# A minibinder on the helical face of a hemerythrin domain

The surface this binder covers lies across neighbouring helices of its target, a hemerythrin domain-containing protein from Azonexaceae. It mixes exposed hydrophobic side chains with histidines and acidic groups. The 67-residue minibinder meets it mainly through helix 3, with some contact from helix 1.

Target sequence: MKPLSAALPIKRGGVMKQQDFTRWESSYSVGNWVLDNQHKVILSLCKDAIESVPYGSQGAAAHFHVIRNELIHCVEDHCGTEETLLRHCRYPLLEIHREEHSEFQIRLTKFLAAAESGKIKQADLDHFLSQWWFEHILSSDKKFAGSIHRVR

Starting binder: NSRGQRMLDQFNKLIIEAADTDLDPSKVEEGLKRFKKKEGKKLSKYQKLRLELALHLVKQIKEIKAQ

Here is the predicted structure of the unmutated complex.
Amino acid sequence: MKPLSAALPIKRGGVMKQQDFTRWESSYSVGNWVLDNQHKVILSLCKDAIESVPYGSQGAAAHFHVIRNELIHCVEDHCGTEETLLRHCRYPLLEIHREEHSEFQIRLTKFLAAAESGKIKQADLDHFLSQWWFEHILSSDKKFAGSIHRVR
Amino acid sequence: NSRGQRMLDQFNKLIIEAADTDLDPSKVEEGLKRFKKKEGKKLSKYQKLRLELALHLVKQIKEIKAQ
Repeated sequence: MKPLSAALPIKRGGVMKQQDFTRWESSYSVGNWVLDNQHKVILSLCKDAIESVPYGSQGAAAHFHVIRNELIHCVEDHCGTEETLLRHCRYPLLEIHREEHSEFQIRLTKFLAAAESGKIKQADLDHFLSQWWFEHILSSDKKFAGSIHRVR
Repeated sequence: NSRGQRMLDQFNKLIIEAADTDLDPSKVEEGLKRFKKKEGKKLSKYQKLRLELALHLVKQIKEIKAQ
């Protein structure tokens, strides 16, 4: 699966403008209202994290720390929600999906800690979260969408 | 402030219980609604959204179990 995070720069008045993966698109929907809204919250927190990254300044780290914790918690809630719904639906690949969730959460937590320490430029956090969103959250979640929709 | 921390601990416990397959979803829903009435205005923007989503999750679990 190819990452969709590579935005084409658009020049406007001498300023490069890139497309924003954190803007909700109907193509992001997995057909479940709870999961879609959790995805929207995650995207909003990704935007907040990118805008607040404390590159080169410890004074900004306290604000980023709050946003980082909220993002980590929302991702944990989202993974737990999916696993609960898939368990009730008897999704046959649940354990593989749970292992993917664990890896996604570990990678996210480690990268956000590096960003909080001032080591990550805004563009690098944007790139990481974009790839993380498309490859782990959106693409993985779409695999089960039919299973949840067809619960008997 | 320890009072604020205890409120947040209760909040996080209720969110975890919303996804717990061994609990009665009607009792979990009742606990979430009671917490929302008592403490909901003290929650951050994102915590308020998490609470509303937990309430909707419990509703979906009830629907799945009724099938």

Each step makes one or two swaps in the running best, which at first is the starting binder. All structures and binding effects here are computed rather than measured, and could be mistaken.

## The middle of helix 3

The first step is L53Y. The binder's L53 rests against the target's W33, N37 and Q38. The variant is predicted to bind on a par with the running best, so the swap is not kept. Tyrosine holds all three contacts and adds the target's V34, but the binder's Y46 loses its hydrogen bonds to the target's S44 and D48. Gains and losses may cancel.

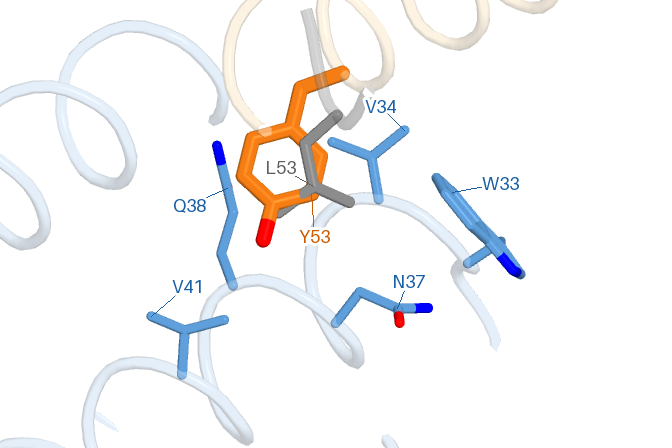
L53Y beside the target's W33, V34, N37 and Q38, with the old side chain gray, the new one orange and target residues blue. Throughout, dashed lines are the polar contacts of just the one model drawn; the text follows the consensus of the predictions, so the two can differ.

L53D puts a short acid in place of the same leucine. This variant shows essentially unchanged predicted binding, and leucine stays. Aspartate gives up the target's W33 and N37 but hydrogen-bonds to its Q38, whose amide is a natural partner for a carboxylate and may make up for the lost packing.

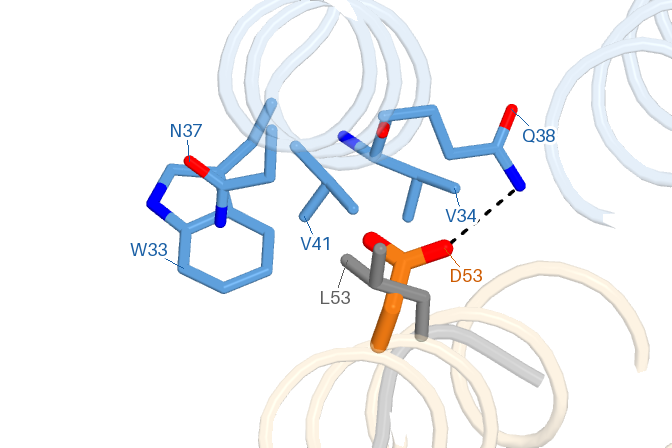
L53D with the target's W33, N37 and Q38.

L53A+Q67E trims that leucine and changes the binder's last residue, which has no lasting contact with the target. With these swaps, the modelled complex seems just as tightly bound, and neither is adopted. Alanine only grazes the leucine's partners, and E67 also finds no stable contact. Bulk at position 53 appears dispensable in this setting.

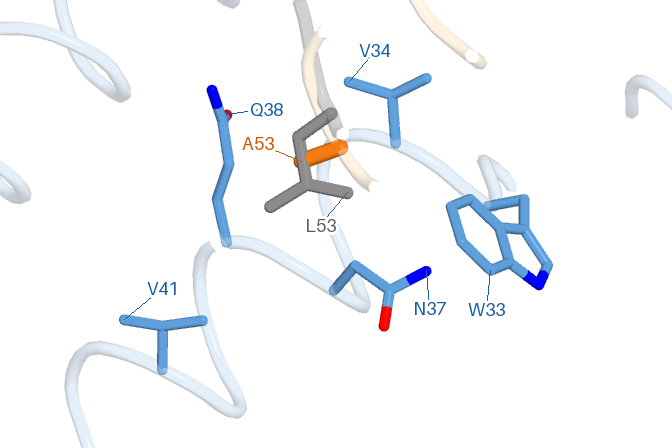
L53A facing the target's W33, V34, N37 and Q38.

L53A+L57R pairs the same alanine with a change one turn along, where the binder's L57 lies on the target's T81 and L85. The pair is predicted to diminish affinity greatly and is discarded. No reliable bound arrangement emerges. Since alanine was tolerated a step earlier, suspicion falls on arginine, whose charge would suit this uncharged patch poorly, though the two swaps could act together.

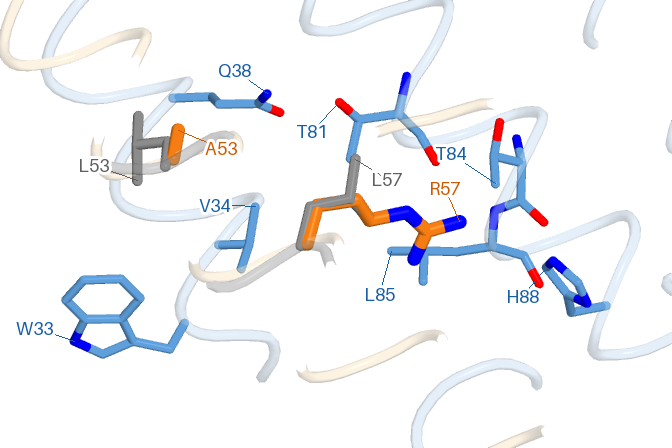
L53A+L57R laid onto the earlier pose, near the target's W33, Q38, T81 and L85.

## The near end of helix 3

R50E reverses the charge of a binder arginine that leans on the target's C74 and forms a salt bridge with its D77. The prediction is no gain and no loss, so arginine remains. Glutamate merely brushes the target's H73, while the binder's I16 and A19 make new contacts with the target's T84 and H88, respectively. This adjustment of helix 1 may offset the missing bridge.

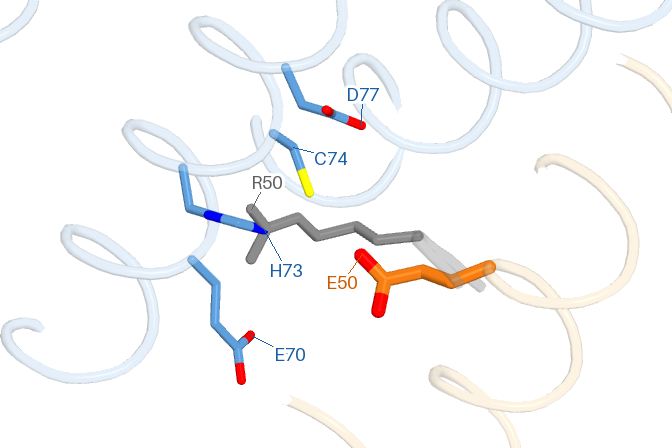
R50E near the target's H73, C74 and D77.

Y46N removes a binder ring that covers the target's V41 and L45 and hydrogen-bonds to its S44 and D48. The predicted interface is about equal to that of the running best, which stands. Asparagine hardly reaches the target, just skimming its E70. Helix 1 may again compensate, as the binder's D20 gains a salt bridge with the target's R87 and a hydrogen bond to its H88.

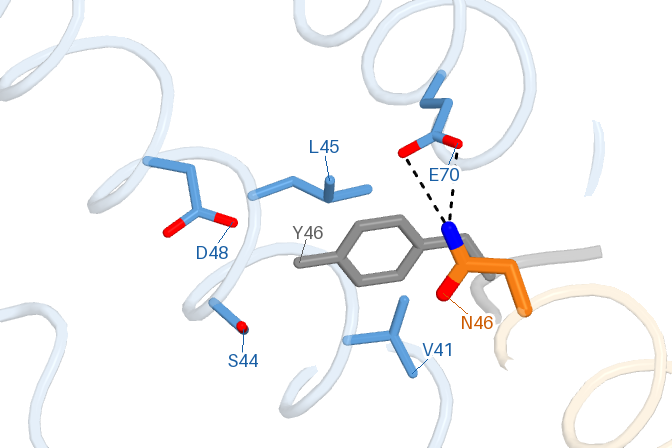
Y46N with the target's V41, S44, L45, D48 and E70.

## Around the target's T84 and H88, and back toward W33

L53S+I61Y changes both the leucine on the target's W33, N37 and Q38 and the binder's I61, which sits against the target's H88. The binder is predicted to be far looser than the running best, and both swaps are rejected. Its placement becomes uncertain. Position 53 has already accepted small and polar residues, so the bulky tyrosine is the likelier cause, although it is not tested alone.

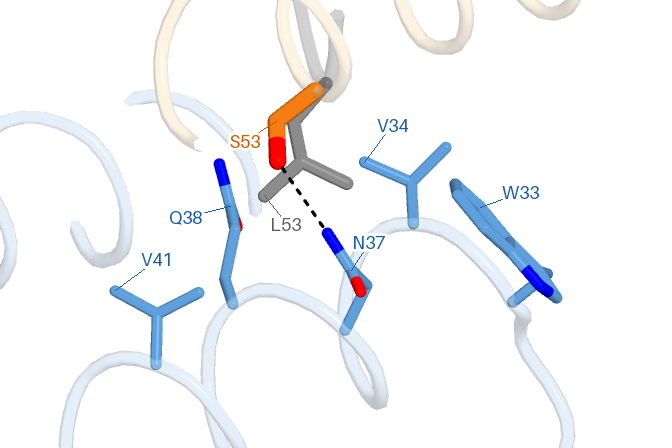
L53S beside the target's W33, N37 and Q38.

I61N alone replaces the isoleucine on the target's H88 with a polar residue of similar size. The variant shows much poorer predicted binding and is set aside. It has no dependable docked structure. Isoleucine may provide a nonpolar surface for the histidine ring, or support the binder's own fold, in a way an amide cannot.

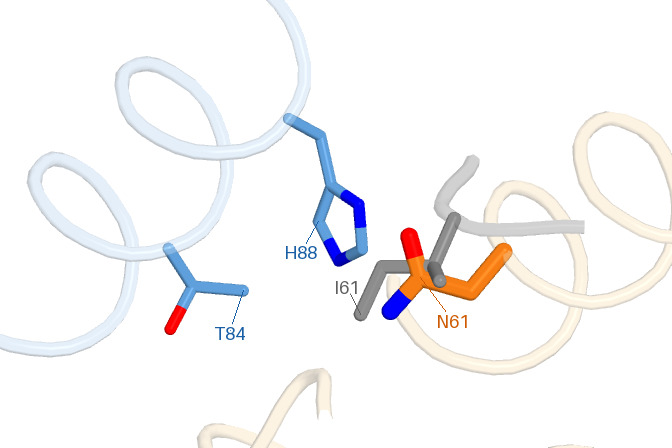
I61N laid onto the earlier pose, by the target's T84 and H88.

L57Y+K65Q changes the leucine on the target's T81 and L85, along with a binder lysine that only just reaches the target's H88. With this pair, the modelled complex seems more tightly bound, and it becomes the running best. Tyrosine keeps both partners and adds the target's T84, which the binder's T21 now touches too. Q65 stays as peripheral as the lysine. The broad ring is a plausible source of the gain, but the two swaps are not separated.

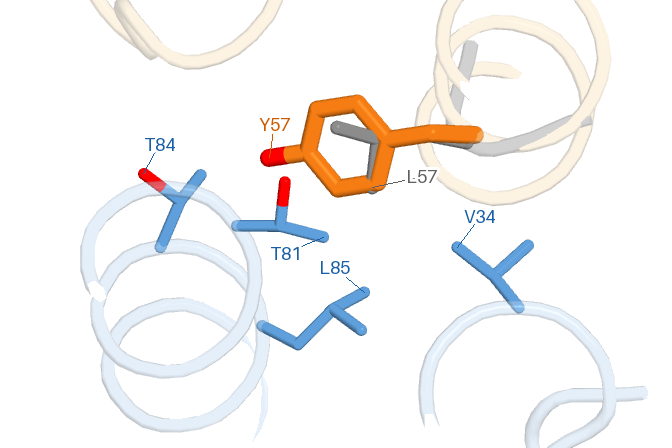
L57Y over the target's T81, T84 and L85.

I15L+L53E alters a helix 1 isoleucine in glancing contact with the target's D77, plus the leucine on the target's W33, N37 and Q38. The combination is predicted to diminish affinity sharply and is not carried forward. The binder has no convincing position on the target. Aspartate was tolerated at 53 in the starting design, so charge alone is a weak explanation. Glutamate's greater length or altered packing at 15 could be responsible.

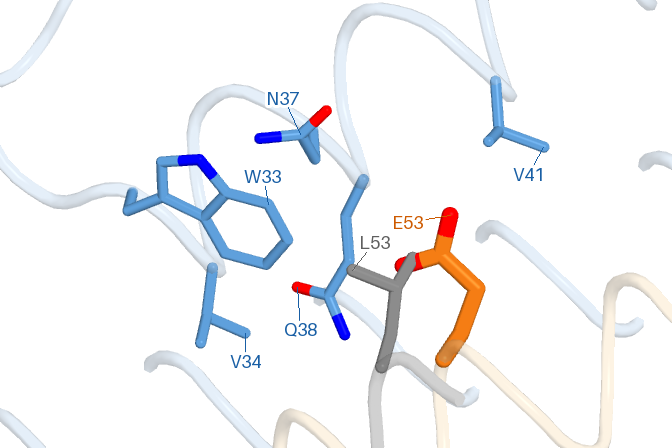
L53E laid onto the earlier pose, near the target's W33, N37 and Q38.

I61H sets a histidine where isoleucine meets the target's H88. This variant is dropped, as it is predicted to bind far worse. No trustworthy complex results. Two histidines can stack, but a flat, polar ring apparently cannot stand in for the branched hydrocarbon here.

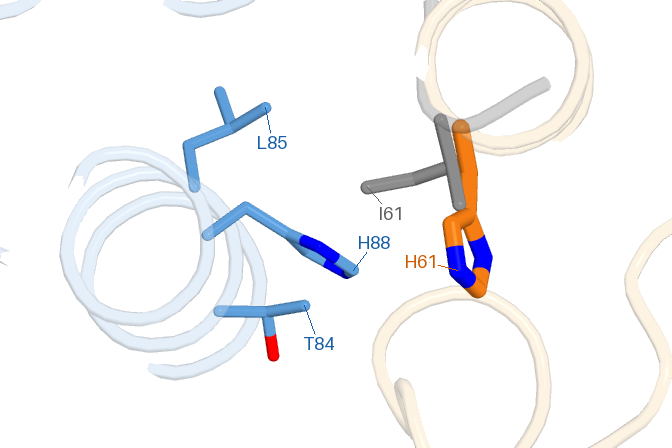
I61H laid onto the earlier pose, with the target's T84, L85 and H88.

I61V shortens that same isoleucine on the target's H88 by one carbon. The predicted interface is far worse than that of the running best, so isoleucine stays. Even this conservative swap leaves the docking unresolved. Hydrophobicity alone seems insufficient, and exact size and shape probably matter, though the one contact with the target does not explain such sensitivity.

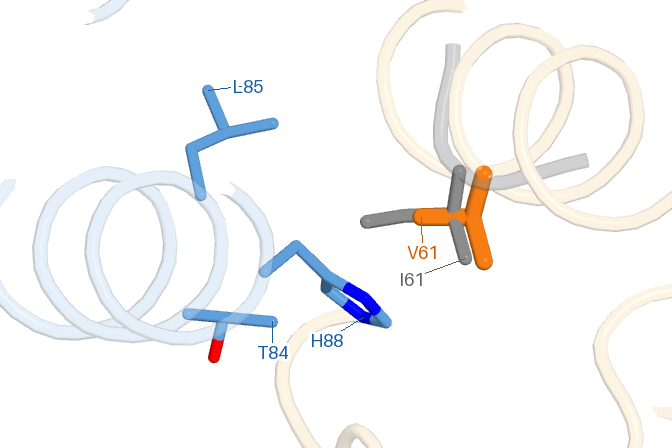
I61V laid onto the earlier pose, with the target's T84, L85 and H88.

Y57F removes the hydroxyl from the binder ring lying on the target's T81, T84 and L85. The binder is predicted to be tighter than the running best and takes its place. Phenylalanine keeps both threonines and trades the target's L85 for its V34. The hydroxyl had no evident hydrogen-bond partner on the target, so removing it may let the ring settle at less cost in lost hydration.

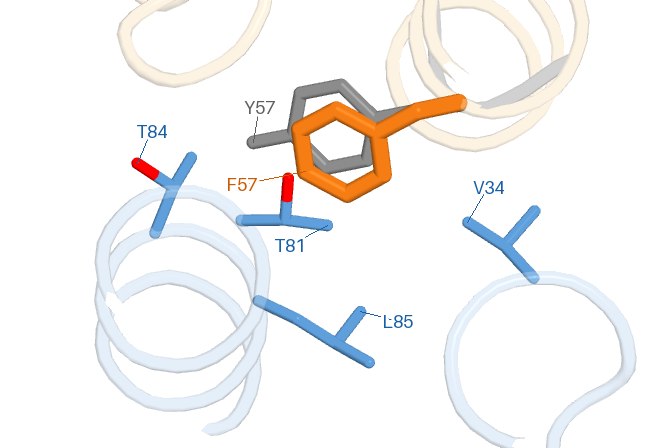
Y57F among the target's V34, T81, T84 and L85.

F57W enlarges the ring that now touches the target's V34, T81 and T84. The variant shows about the same predicted binding, and phenylalanine is retained. Tryptophan regains the target's L85 but loses its V34. The site seems to have room for a larger aromatic group without rewarding it.

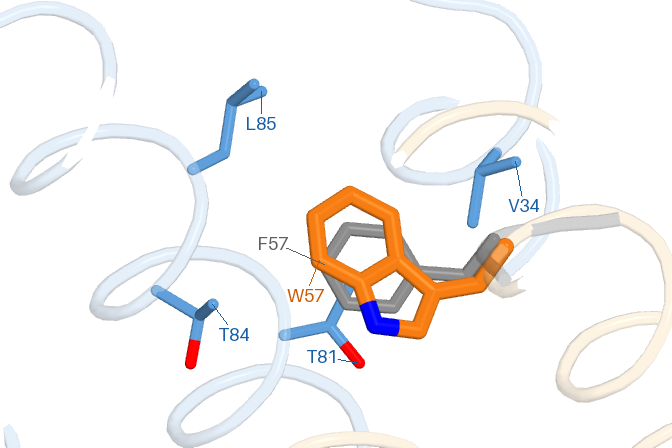
F57W among the target's V34, T81, T84 and L85.

## Along the length of helix 3

R50Q neutralizes the binder arginine, which now lies against the target's H73 and C74 and still pairs with its D77. With glutamine, the modelled complex seems far more loosely bound, and the swap is abandoned. No clear binding mode remains. Losing the salt bridge is a tempting explanation, yet the starting design tolerated R50E. The improved design may depend more on this arginine, perhaps because it adjusts less readily.

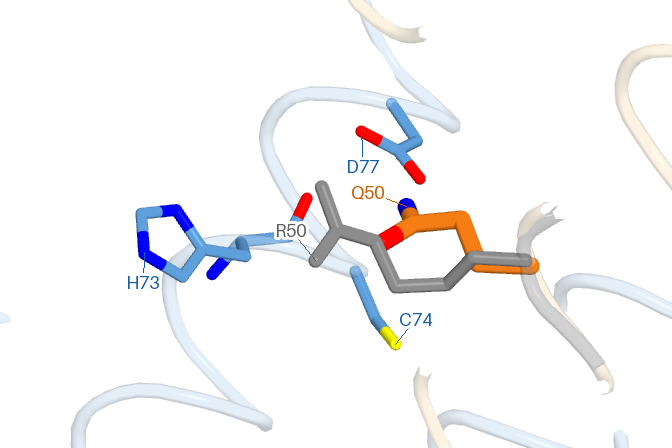
R50Q laid onto the earlier pose, near the target's H73, C74 and D77.

Q60L replaces a binder glutamine that hydrogen-bonds to the target's N32 and touches its V34. The swap is predicted to enhance affinity and joins the running best. Leucine forfeits the hydrogen bond but nestles among the target's V34, L85 and V151, and filling this hydrophobic cluster probably outweighs an exposed polar contact. In helix 1, the binder's Q5 and D9 also reach the target's H73, although D9 comes near the like-charged D77 of the target.

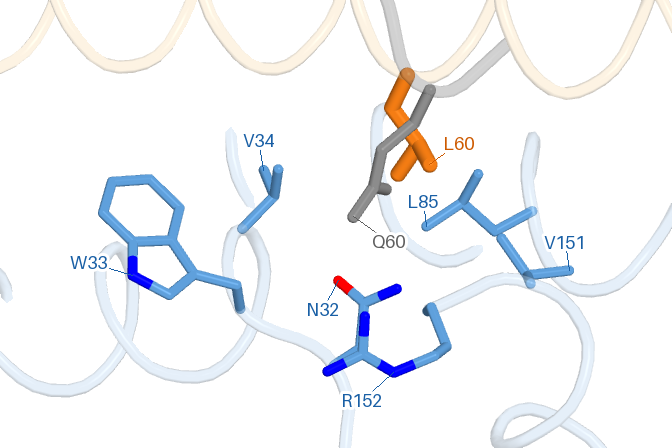
Q60L with the target's N32, V34, L85 and V151.

R50Y puts an aromatic ring in place of the arginine on the target's H73, C74 and D77. Predicted to bind the target far worse, the variant is dropped. Tyrosine touches and hydrogen-bonds to D77, but the salt bridge and the packing on H73 and C74 disappear, as does the hydrogen bond from the binder's D9 to H73. As with glutamine, a neutral residue seems unable to replace arginine's reach and charge once the design has improved.

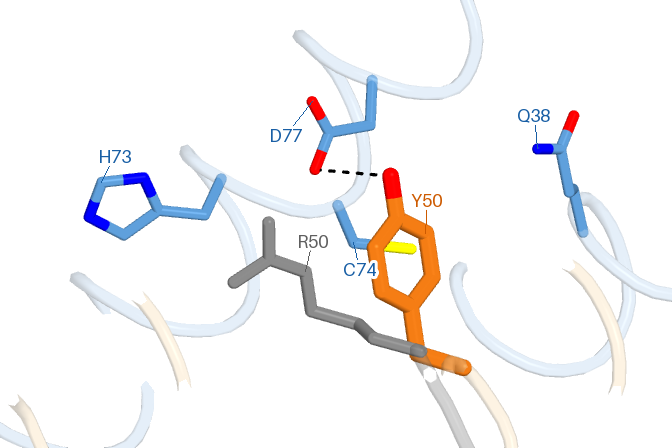
R50Y with the target's H73, C74 and D77.

H56L changes the binder histidine that rests on the target's W33. The predicted interface is worse than that of the running best, so histidine is kept. Leucine still touches W33, but helix 1 exchanges its contacts with the target's H73 for ones with its T81 and T84. A ring may suit the tryptophan better, though the contacts leave the cause open.

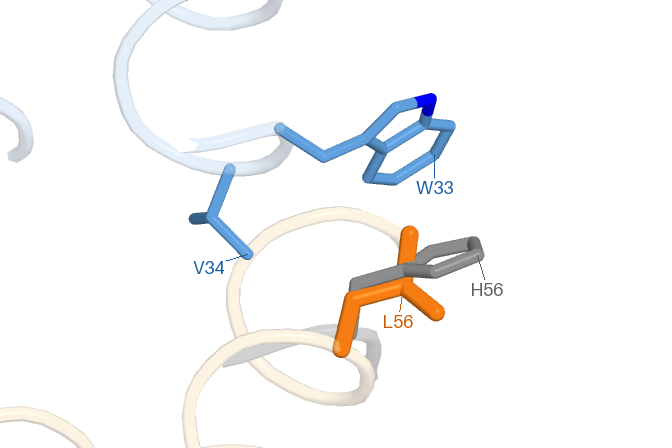
H56L beside the target's W33 and V34.

## The interface as a whole

The best design carries L57F, Q60L and K65Q. It is predicted to bind far better than the starting binder, with a confidently modelled interface.

Final binder: NSRGQRMLDQFNKLIIEAADTDLDPSKVEEGLKRFKKKEGKKLSKYQKLRLELALHFVKLIKEIQAQ

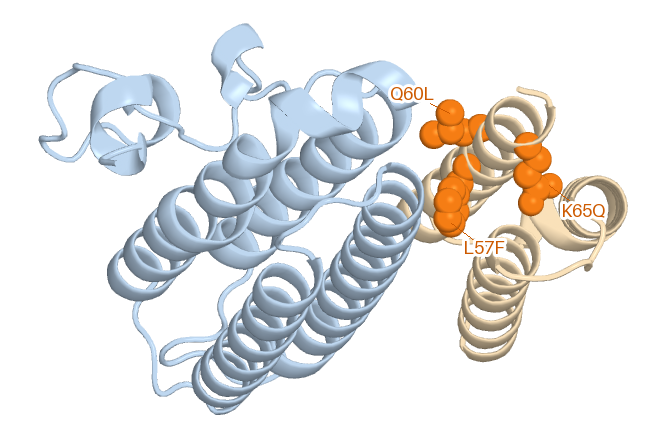
The final complex, with the target pale blue, the binder pale orange and side chains that differ from the start as orange spheres.

The predictions favor nonpolar packing along the later turns of helix 3. Binder position 57 suits phenylalanine or tryptophan over the target's T81 and T84, and position 60 suits leucine among the target's V34, L85 and V151. Position 61 should stay isoleucine, since even valine fares badly, although its contact with the target's H88 is no longer evident in the final model. The binder's I64 covers the target's H88 and V151 but is untested, and Q65 has no demonstrated benefit of its own.

Elsewhere, the predictions favor histidine over leucine at 56, against the target's W33, and, in the improved designs, arginine at 50, opposite the target's D77. Positions 46 and 53 appear more forgiving, at least in the starting design, despite their many contacts. The swaps to avoid are polar, smaller or aromatic residues at 61, glutamine or tyrosine at 50, the I15L+L53E pair and, probably, a positive charge at 57.